The target was a SWIM-type domain-containing protein from Methylobacterium.

Target sequence: MSEIVFTVRSESDGAQYRLEASRTDRGIRFTCSCAAGLKGAHCQHRLALLLKDTRACVEVIDADVAALHQMAKGSHLMQAVEMMVQAQATVDEAQADLRRAKRVLATMLGG

Starting nanobody, numbered sequentially along the chain: EVQLVESGGGVVQPGGSLRLSCVASRITIDGSFMAWYRQTPGNQRDWLATILSSDSTSYADSVKGRFTVSRDNAKNTVYLQMNSLRPEDTALYYCRDRSGNYWGQGTLVTVSS

All structures and changes in binding described here were computed, and none was tested by experiment.

## Variant 1: position 99

Mutating Ser99 to Gly in CDR3 greatly increased predicted affinity. The serine had hydrogen-bonded to the backbone of target Leu51 and rested against Leu51 and Lys52, whereas glycine only grazed Leu51, Asp53 and Arg55. Binder Asp46 also lost its salt bridge to target Arg99. Lost contacts do not explain a gain, but glycine may have relieved crowding or allowed a more favorable backbone conformation. This variant became the incumbent, the best design so far.

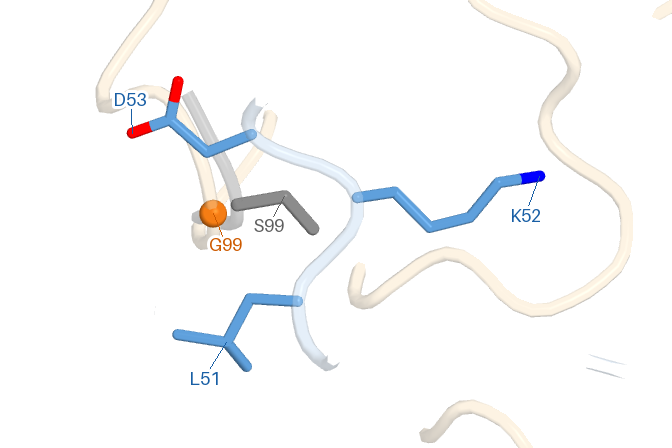
Ser99 to Gly beside target Leu51, Lys52 and Asp53, with the old side chain in gray, the new residue in orange and target residues in blue. Here and below, any dashes link polar atoms that lie close in one sampled model; the text goes by what most predictions agree on, which may be fewer bonds.

## Variant 2: position 100

Gly100 to Arg, also in CDR3, was predicted to be neutral. Glycine's backbone hydrogen bond to target Arg55 gave way to a hydrogen bond with the backbone of target Lys52. The arginine also lay against that lysine, where repulsion between positive charges may have offset the added contact. The incumbent was retained.

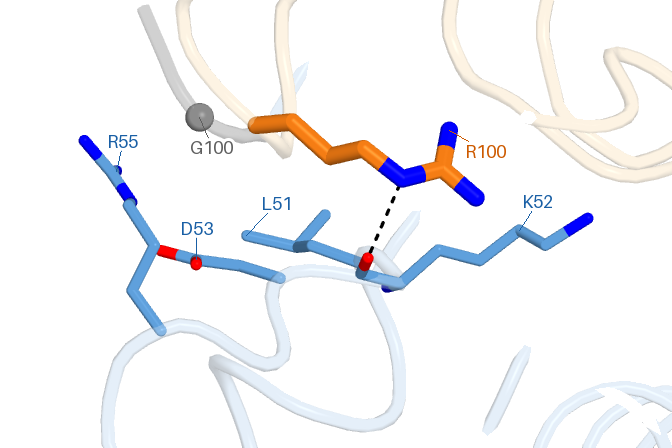
Gly100 to Arg, with target Leu51, Lys52, Asp53 and Arg55.

## Variant 3: position 52

Predicted affinity decreased when CDR2 Leu52 was mutated to Phe. The ring kept leucine's contacts with target Glu82 and Val85 and reached Gln86, and the binder's Asp46 salt bridge returned. However, neighboring Ser53 lost its backbone hydrogen bond to target Glu82, suggesting that the bulkier residue shifted CDR2 against the helix. The mutation was discarded.

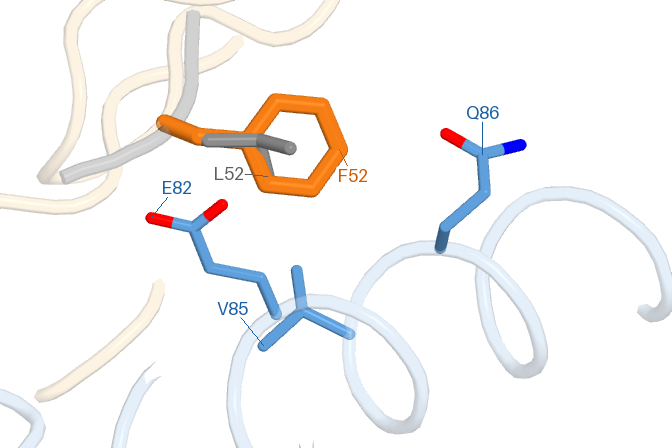
Leu52 to Phe, with target Glu82, Val85 and Gln86.

## Variant 4: positions 58 and 99

Ser58 to Leu in CDR2, combined with Gly99 to Pro, was predicted to be deleterious. Leucine replaced a hydrogen bond to target Gln86 with simple packing. Proline lay against target Leu51 and formed a backbone hydrogen bond to Arg55. Either the lost polar bond or proline's rigidity could have been responsible, and neither mutation was kept.

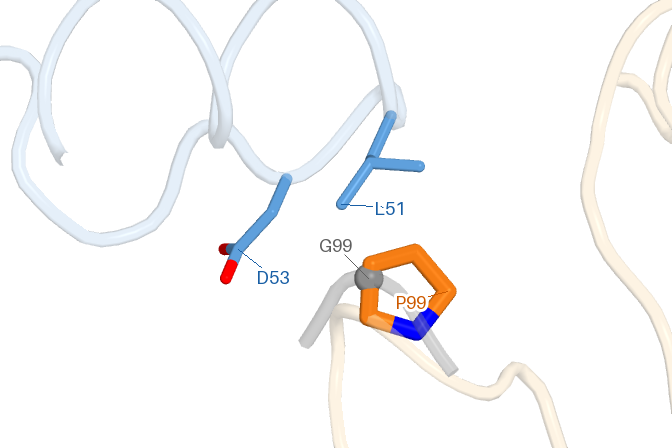
Gly99 to Pro, with target Leu51 and Asp53.

## Variant 5: positions 54 and 58

Two CDR2 mutations, Ser54 to His and Ser58 to Arg, together caused a large decrease in predicted affinity. Ser54 had bonded to target Glu82 through both backbone and side chain. Histidine still touched and hydrogen-bonded to Glu82 but lacked the backbone bond, while Arg58 bonded to target Thr90 instead of Gln86. Binder Leu52 and Ser53 also lost their contacts with Glu82.

Framework residues Tyr37, Arg45 and Asp46 gained polar contacts with target Asp92 or Arg99, which apparently did not compensate for the looser hold of CDR2. The incumbent stood.

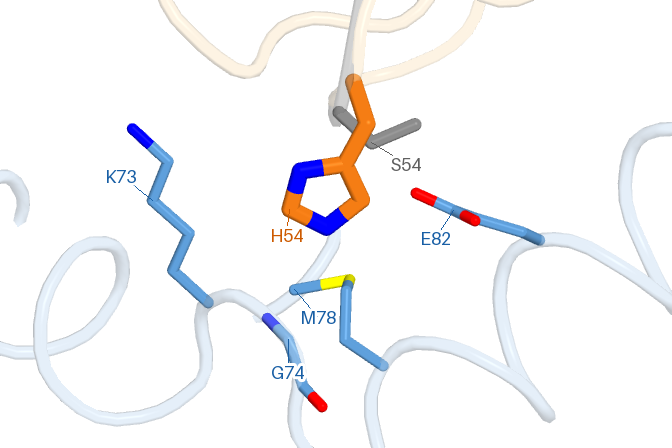
Ser54 to His, with target Lys73, Gly74, Met78 and Glu82.

## Variant 6: position 102

Mutating Tyr102 to Phe in CDR3 left predicted affinity essentially unchanged. Tyrosine had only brushed target Arg55, and phenylalanine sat more closely against it. Neither the hydroxyl nor the closer contact appeared to matter much, and tyrosine was retained.

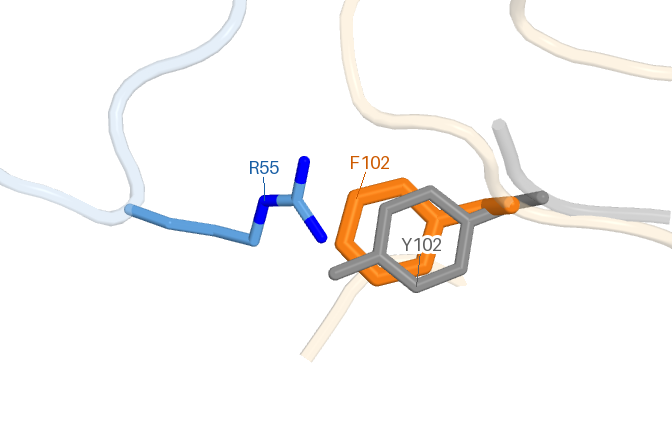
Tyr102 to Phe, with target Arg55.

## Variant 7: position 99

Gly99 to Leu was predicted to be strongly deleterious. The complex could not be modelled reliably, so no new contacts could be assigned. Although target Leu51 offered a hydrophobic neighbor, the result suggested that this part of CDR3 could not accommodate a large side chain. Glycine stayed.

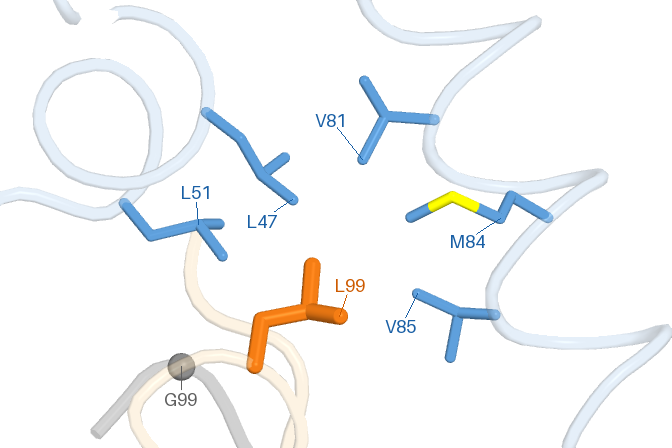
Gly99 to Leu, with target Leu47, Leu51, Val81, Met84 and Val85.

## Variant 8: positions 31 and 54

Predicted affinity increased with Gly31 to Tyr in CDR1 and Ser54 to Tyr in CDR2. Gly31 had made only glancing contact with target Lys52 and His69, whereas Tyr31 lay against Ala66 and His69 and hydrogen-bonded to Gln70. Tyr54 gave up serine's bonds to target Glu82, but bonded to the backbone of His69 and Lys73 and made packing contacts with both, as well as with Met78 and Glu82.

Binder Thr28 and Ser32 gained hydrogen bonds to target Lys52, and Asp30 gained a salt bridge to it. Binder Phe33, Ser53 and Ser58 lost their links to target Val81, Glu82 and Gln86, respectively. Tyrosine's broad ring and polar tip plausibly suited the partly polar surface around His69, although the two contributions could not be separated. The double mutant became the incumbent.

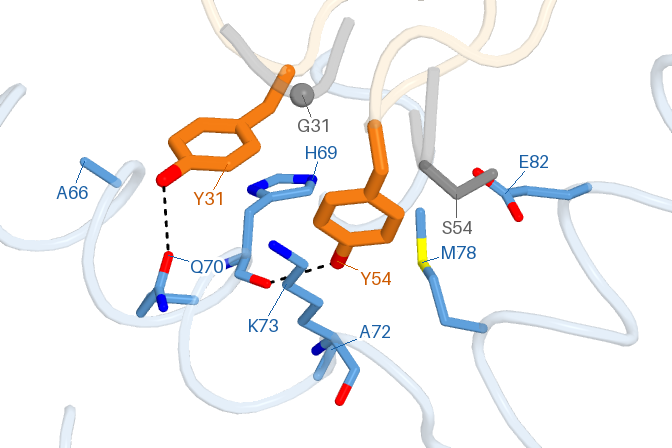
Gly31 to Tyr and Ser54 to Tyr, with target Ala66, His69, Gln70, Ala72, Lys73, Met78 and Glu82.

## Variant 9: position 99

Gly99 to Val sharply decreased predicted affinity. No dependable binding arrangement emerged. Valine is smaller than leucine but branches next to the backbone, so it too may have crowded the approach to target Leu51 or restricted the loop. It was not carried forward.

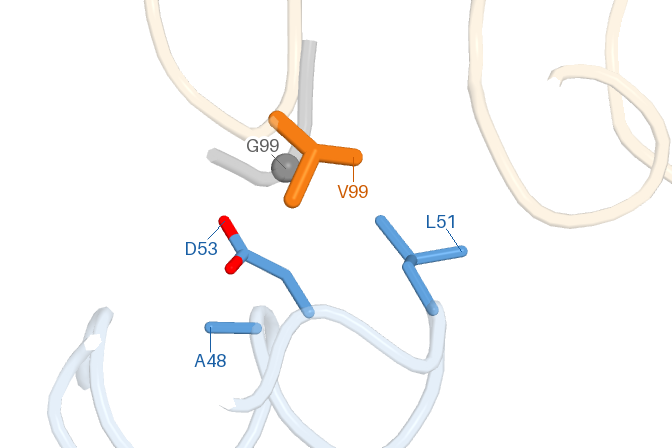
Gly99 to Val, with target Ala48, Leu51 and Asp53.

## Variant 10: positions 28 and 99

The pairing of CDR1 Thr28 to Trp with Gly99 to Asn was predicted to be highly deleterious. The binder's placement was too uncertain to interpret. Tryptophan removed the threonine hydroxyl that had bonded to target Lys52, while asparagine again put a side chain at position 99. Earlier results made the latter a plausible cause, but did not clear the tryptophan. Both were discarded.

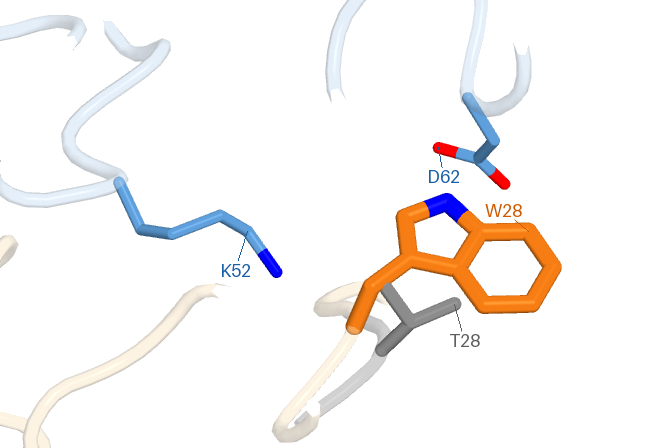
Thr28 to Trp, laid onto the earlier design's pose, with target Lys52 and Asp62.

## Variant 11: positions 54 and 102

A large decrease in predicted affinity followed Tyr54 to Asp together with Tyr102 to Gly. No reliable complex was obtained. The mutations removed one ring from the target's His69, Lys73 and Met78 patch and another from beside its Arg55. Aspartate may also have brought a negative charge too close to target Glu82. The incumbent was unchanged.

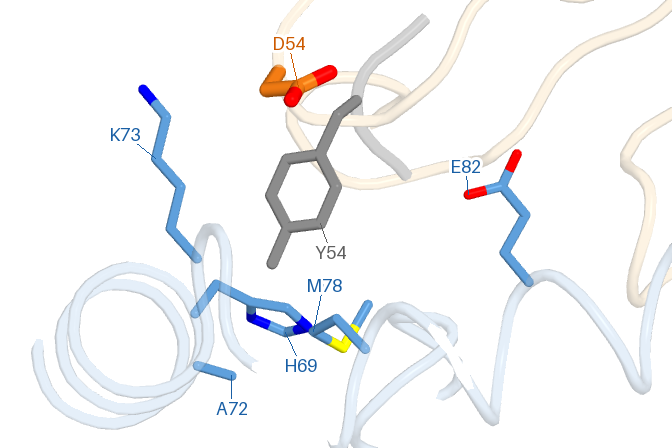
Tyr54 to Asp, with target His69, Ala72, Lys73, Met78 and Glu82.

## Variant 12: positions 33 and 54

Phe33 to Leu in CDR1, with Tyr54 to Trp, was predicted to be strongly deleterious. The modelled docking was again uncertain. Phe33 had covered target Leu51, Met78, Glu82 and Val85, and leucine offered less surface. Tryptophan was bulkier than Tyr54 and lacked its hydroxyl, so it may have fitted poorly between target His69 and Met78. The loss could not be assigned to either mutation, and neither was kept.

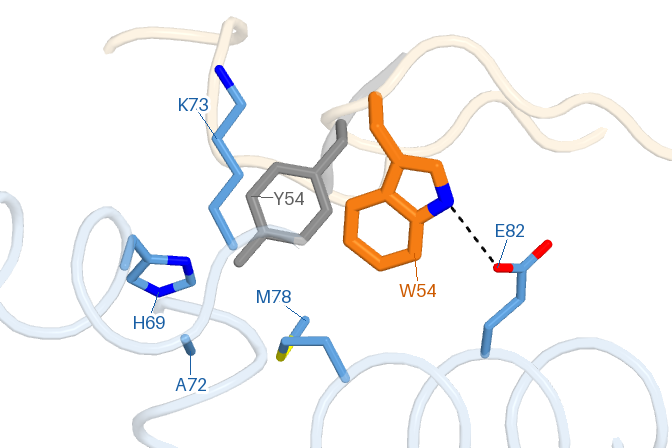
Tyr54 to Trp, with target His69, Ala72, Lys73, Met78 and Glu82.

## Variant 13: position 28

Thr28 to Ser made no appreciable difference to predicted affinity. The backbone hydrogen bond to target Lys52 persisted, while threonine's side-chain bond and the binder's Asp30 salt bridge to that lysine disappeared. These interactions therefore appeared dispensable, perhaps because water competed for them. The incumbent kept threonine.

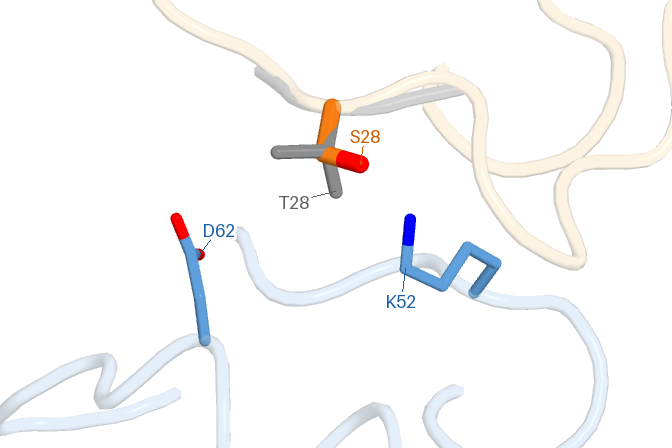
Thr28 to Ser, with target Lys52 and Asp62.

## Variant 14: positions 32 and 100

Combining Ser32 to Tyr in CDR1 with Gly100 to Trp decreased predicted affinity substantially. The variant yielded no trustworthy model of the complex. Ser32 had hydrogen-bonded to target Lys52, and the Gly100 backbone to Arg55, so one or both rings may have crowded this target loop. Since arginine had been tolerated at position 100, glycine itself did not seem essential there. The pair was discarded.

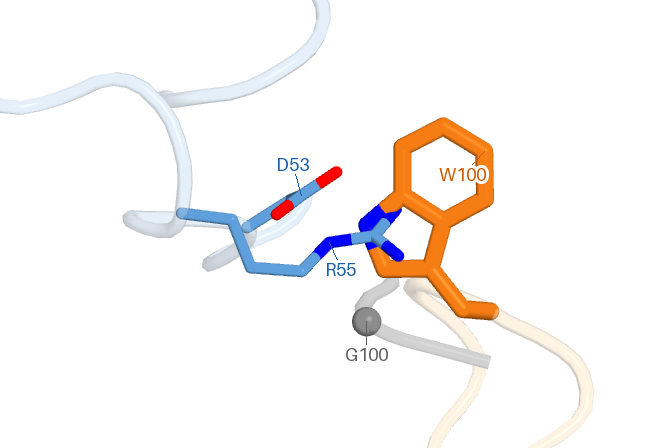
Gly100 to Trp, laid onto the earlier design's pose, with target Asp53 and Arg55.

## Variant 15: position 99

The reversion of Gly99 to Ser was predicted to be strongly deleterious. Serine recovered its hydrogen bond to the backbone of target Leu51 and its contact with Lys52. Binder Ser58 regained its bond to target Gln86, while Asp30 lost its salt bridge to Lys52. These changes did not account for so large a loss, which again pointed to a need for minimal bulk or backbone freedom. Glycine was retained.

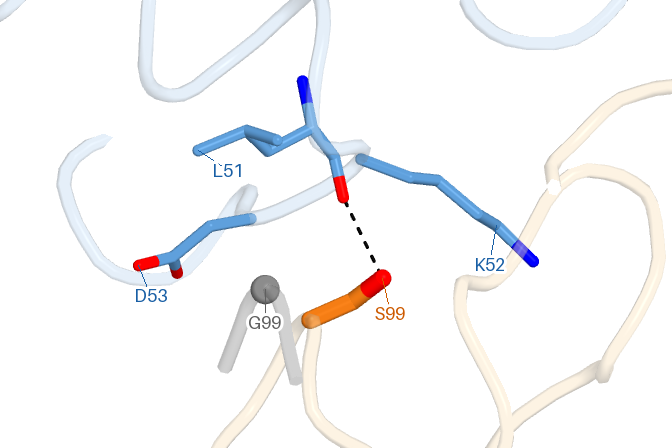
Gly99 to Ser, with target Leu51, Lys52 and Asp53.

## Variant 16: positions 33 and 98

Phe33 to Ile, together with Arg98 to Trp in CDR3, increased predicted affinity. Isoleucine kept only the contact with target Val85, giving up Leu51, Met78 and Glu82. Arg98 had just skimmed target Val85 and Gln88, whereas tryptophan settled against Leu51, Met84, Val85 and Gln88. Binder Ser53 recovered its backbone bond to target Glu82, and Asp30 lost its salt bridge to Lys52.

The indole probably suited this largely hydrophobic patch better than a charged side chain, and the smaller residue at 33 may have made room for it. Neither mutation was tested alone, and both were carried forward.

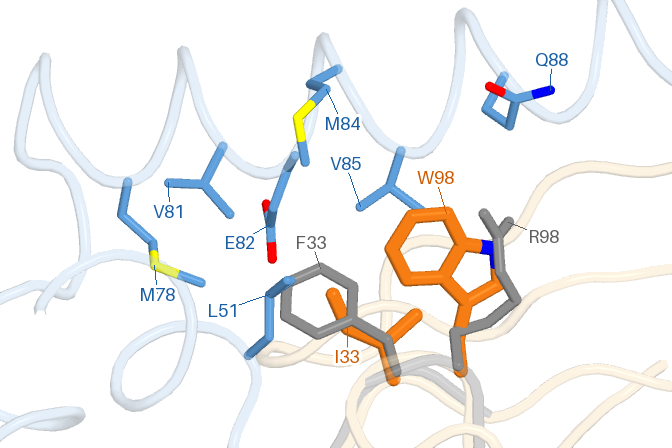
Phe33 to Ile and Arg98 to Trp, with target Leu51, Met78, Val81, Glu82, Met84, Val85 and Gln88.

## Final design and target preferences

Variant 16 was the best design overall, with a confidently modelled interface and much higher predicted affinity than the starting nanobody. It carried Gly31 to Tyr, Phe33 to Ile, Ser54 to Tyr, Arg98 to Trp and Ser99 to Gly.

Final sequence: EVQLVESGGGVVQPGGSLRLSCVASRITIDYSIMAWYRQTPGNQRDWLATILSYDSTSYADSVKGRFTVSRDNAKNTVYLQMNSLRPEDTALYYCRDWGGNYWGQGTLVTVSS

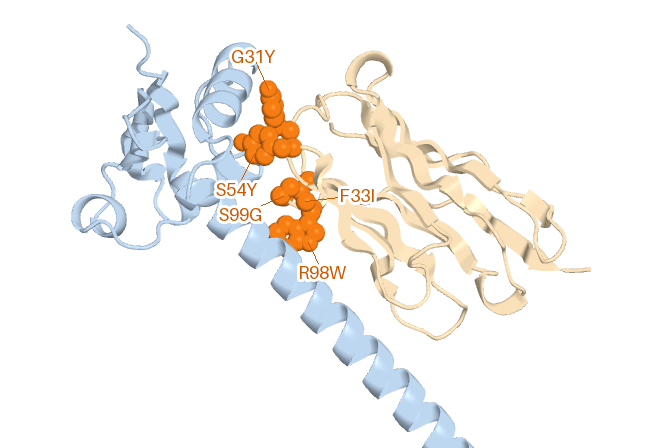
The whole final complex, with the target in pale blue, the binder in pale orange and side chains that differ from the start as orange spheres.

The predictions favored glycine at binder position 99 most clearly. They also favored two pairs: tyrosines at 31 and 54, offering rings and hydrogen bonds around target His69, and Ile33 with Trp98, covering the hydrophobic helical surface around target Val85. Leucine was preferred to phenylalanine at 52, beside target Glu82 and Val85.

Binder Thr28, Asp30, Ser32 and Gly100 met the target's Lys52 to Arg55 loop, largely through their backbones. Framework Asn43, Gln44 and Asp46 supplied polar partners for target Arg99 and Arg103, while Trp47 and Asp61 met target Glu93, although these framework positions were never varied. Serine at 28, arginine at 100 and phenylalanine at 102 were tolerated without predicted benefit.

The predictions argued against any side chain tried at 99, even one that added a hydrogen bond. With less certainty, because they appeared only in double mutants, they also disfavored His, Asp or Trp at 54, Leu or Arg at 58, and large aromatic residues at 28, 32 and 100.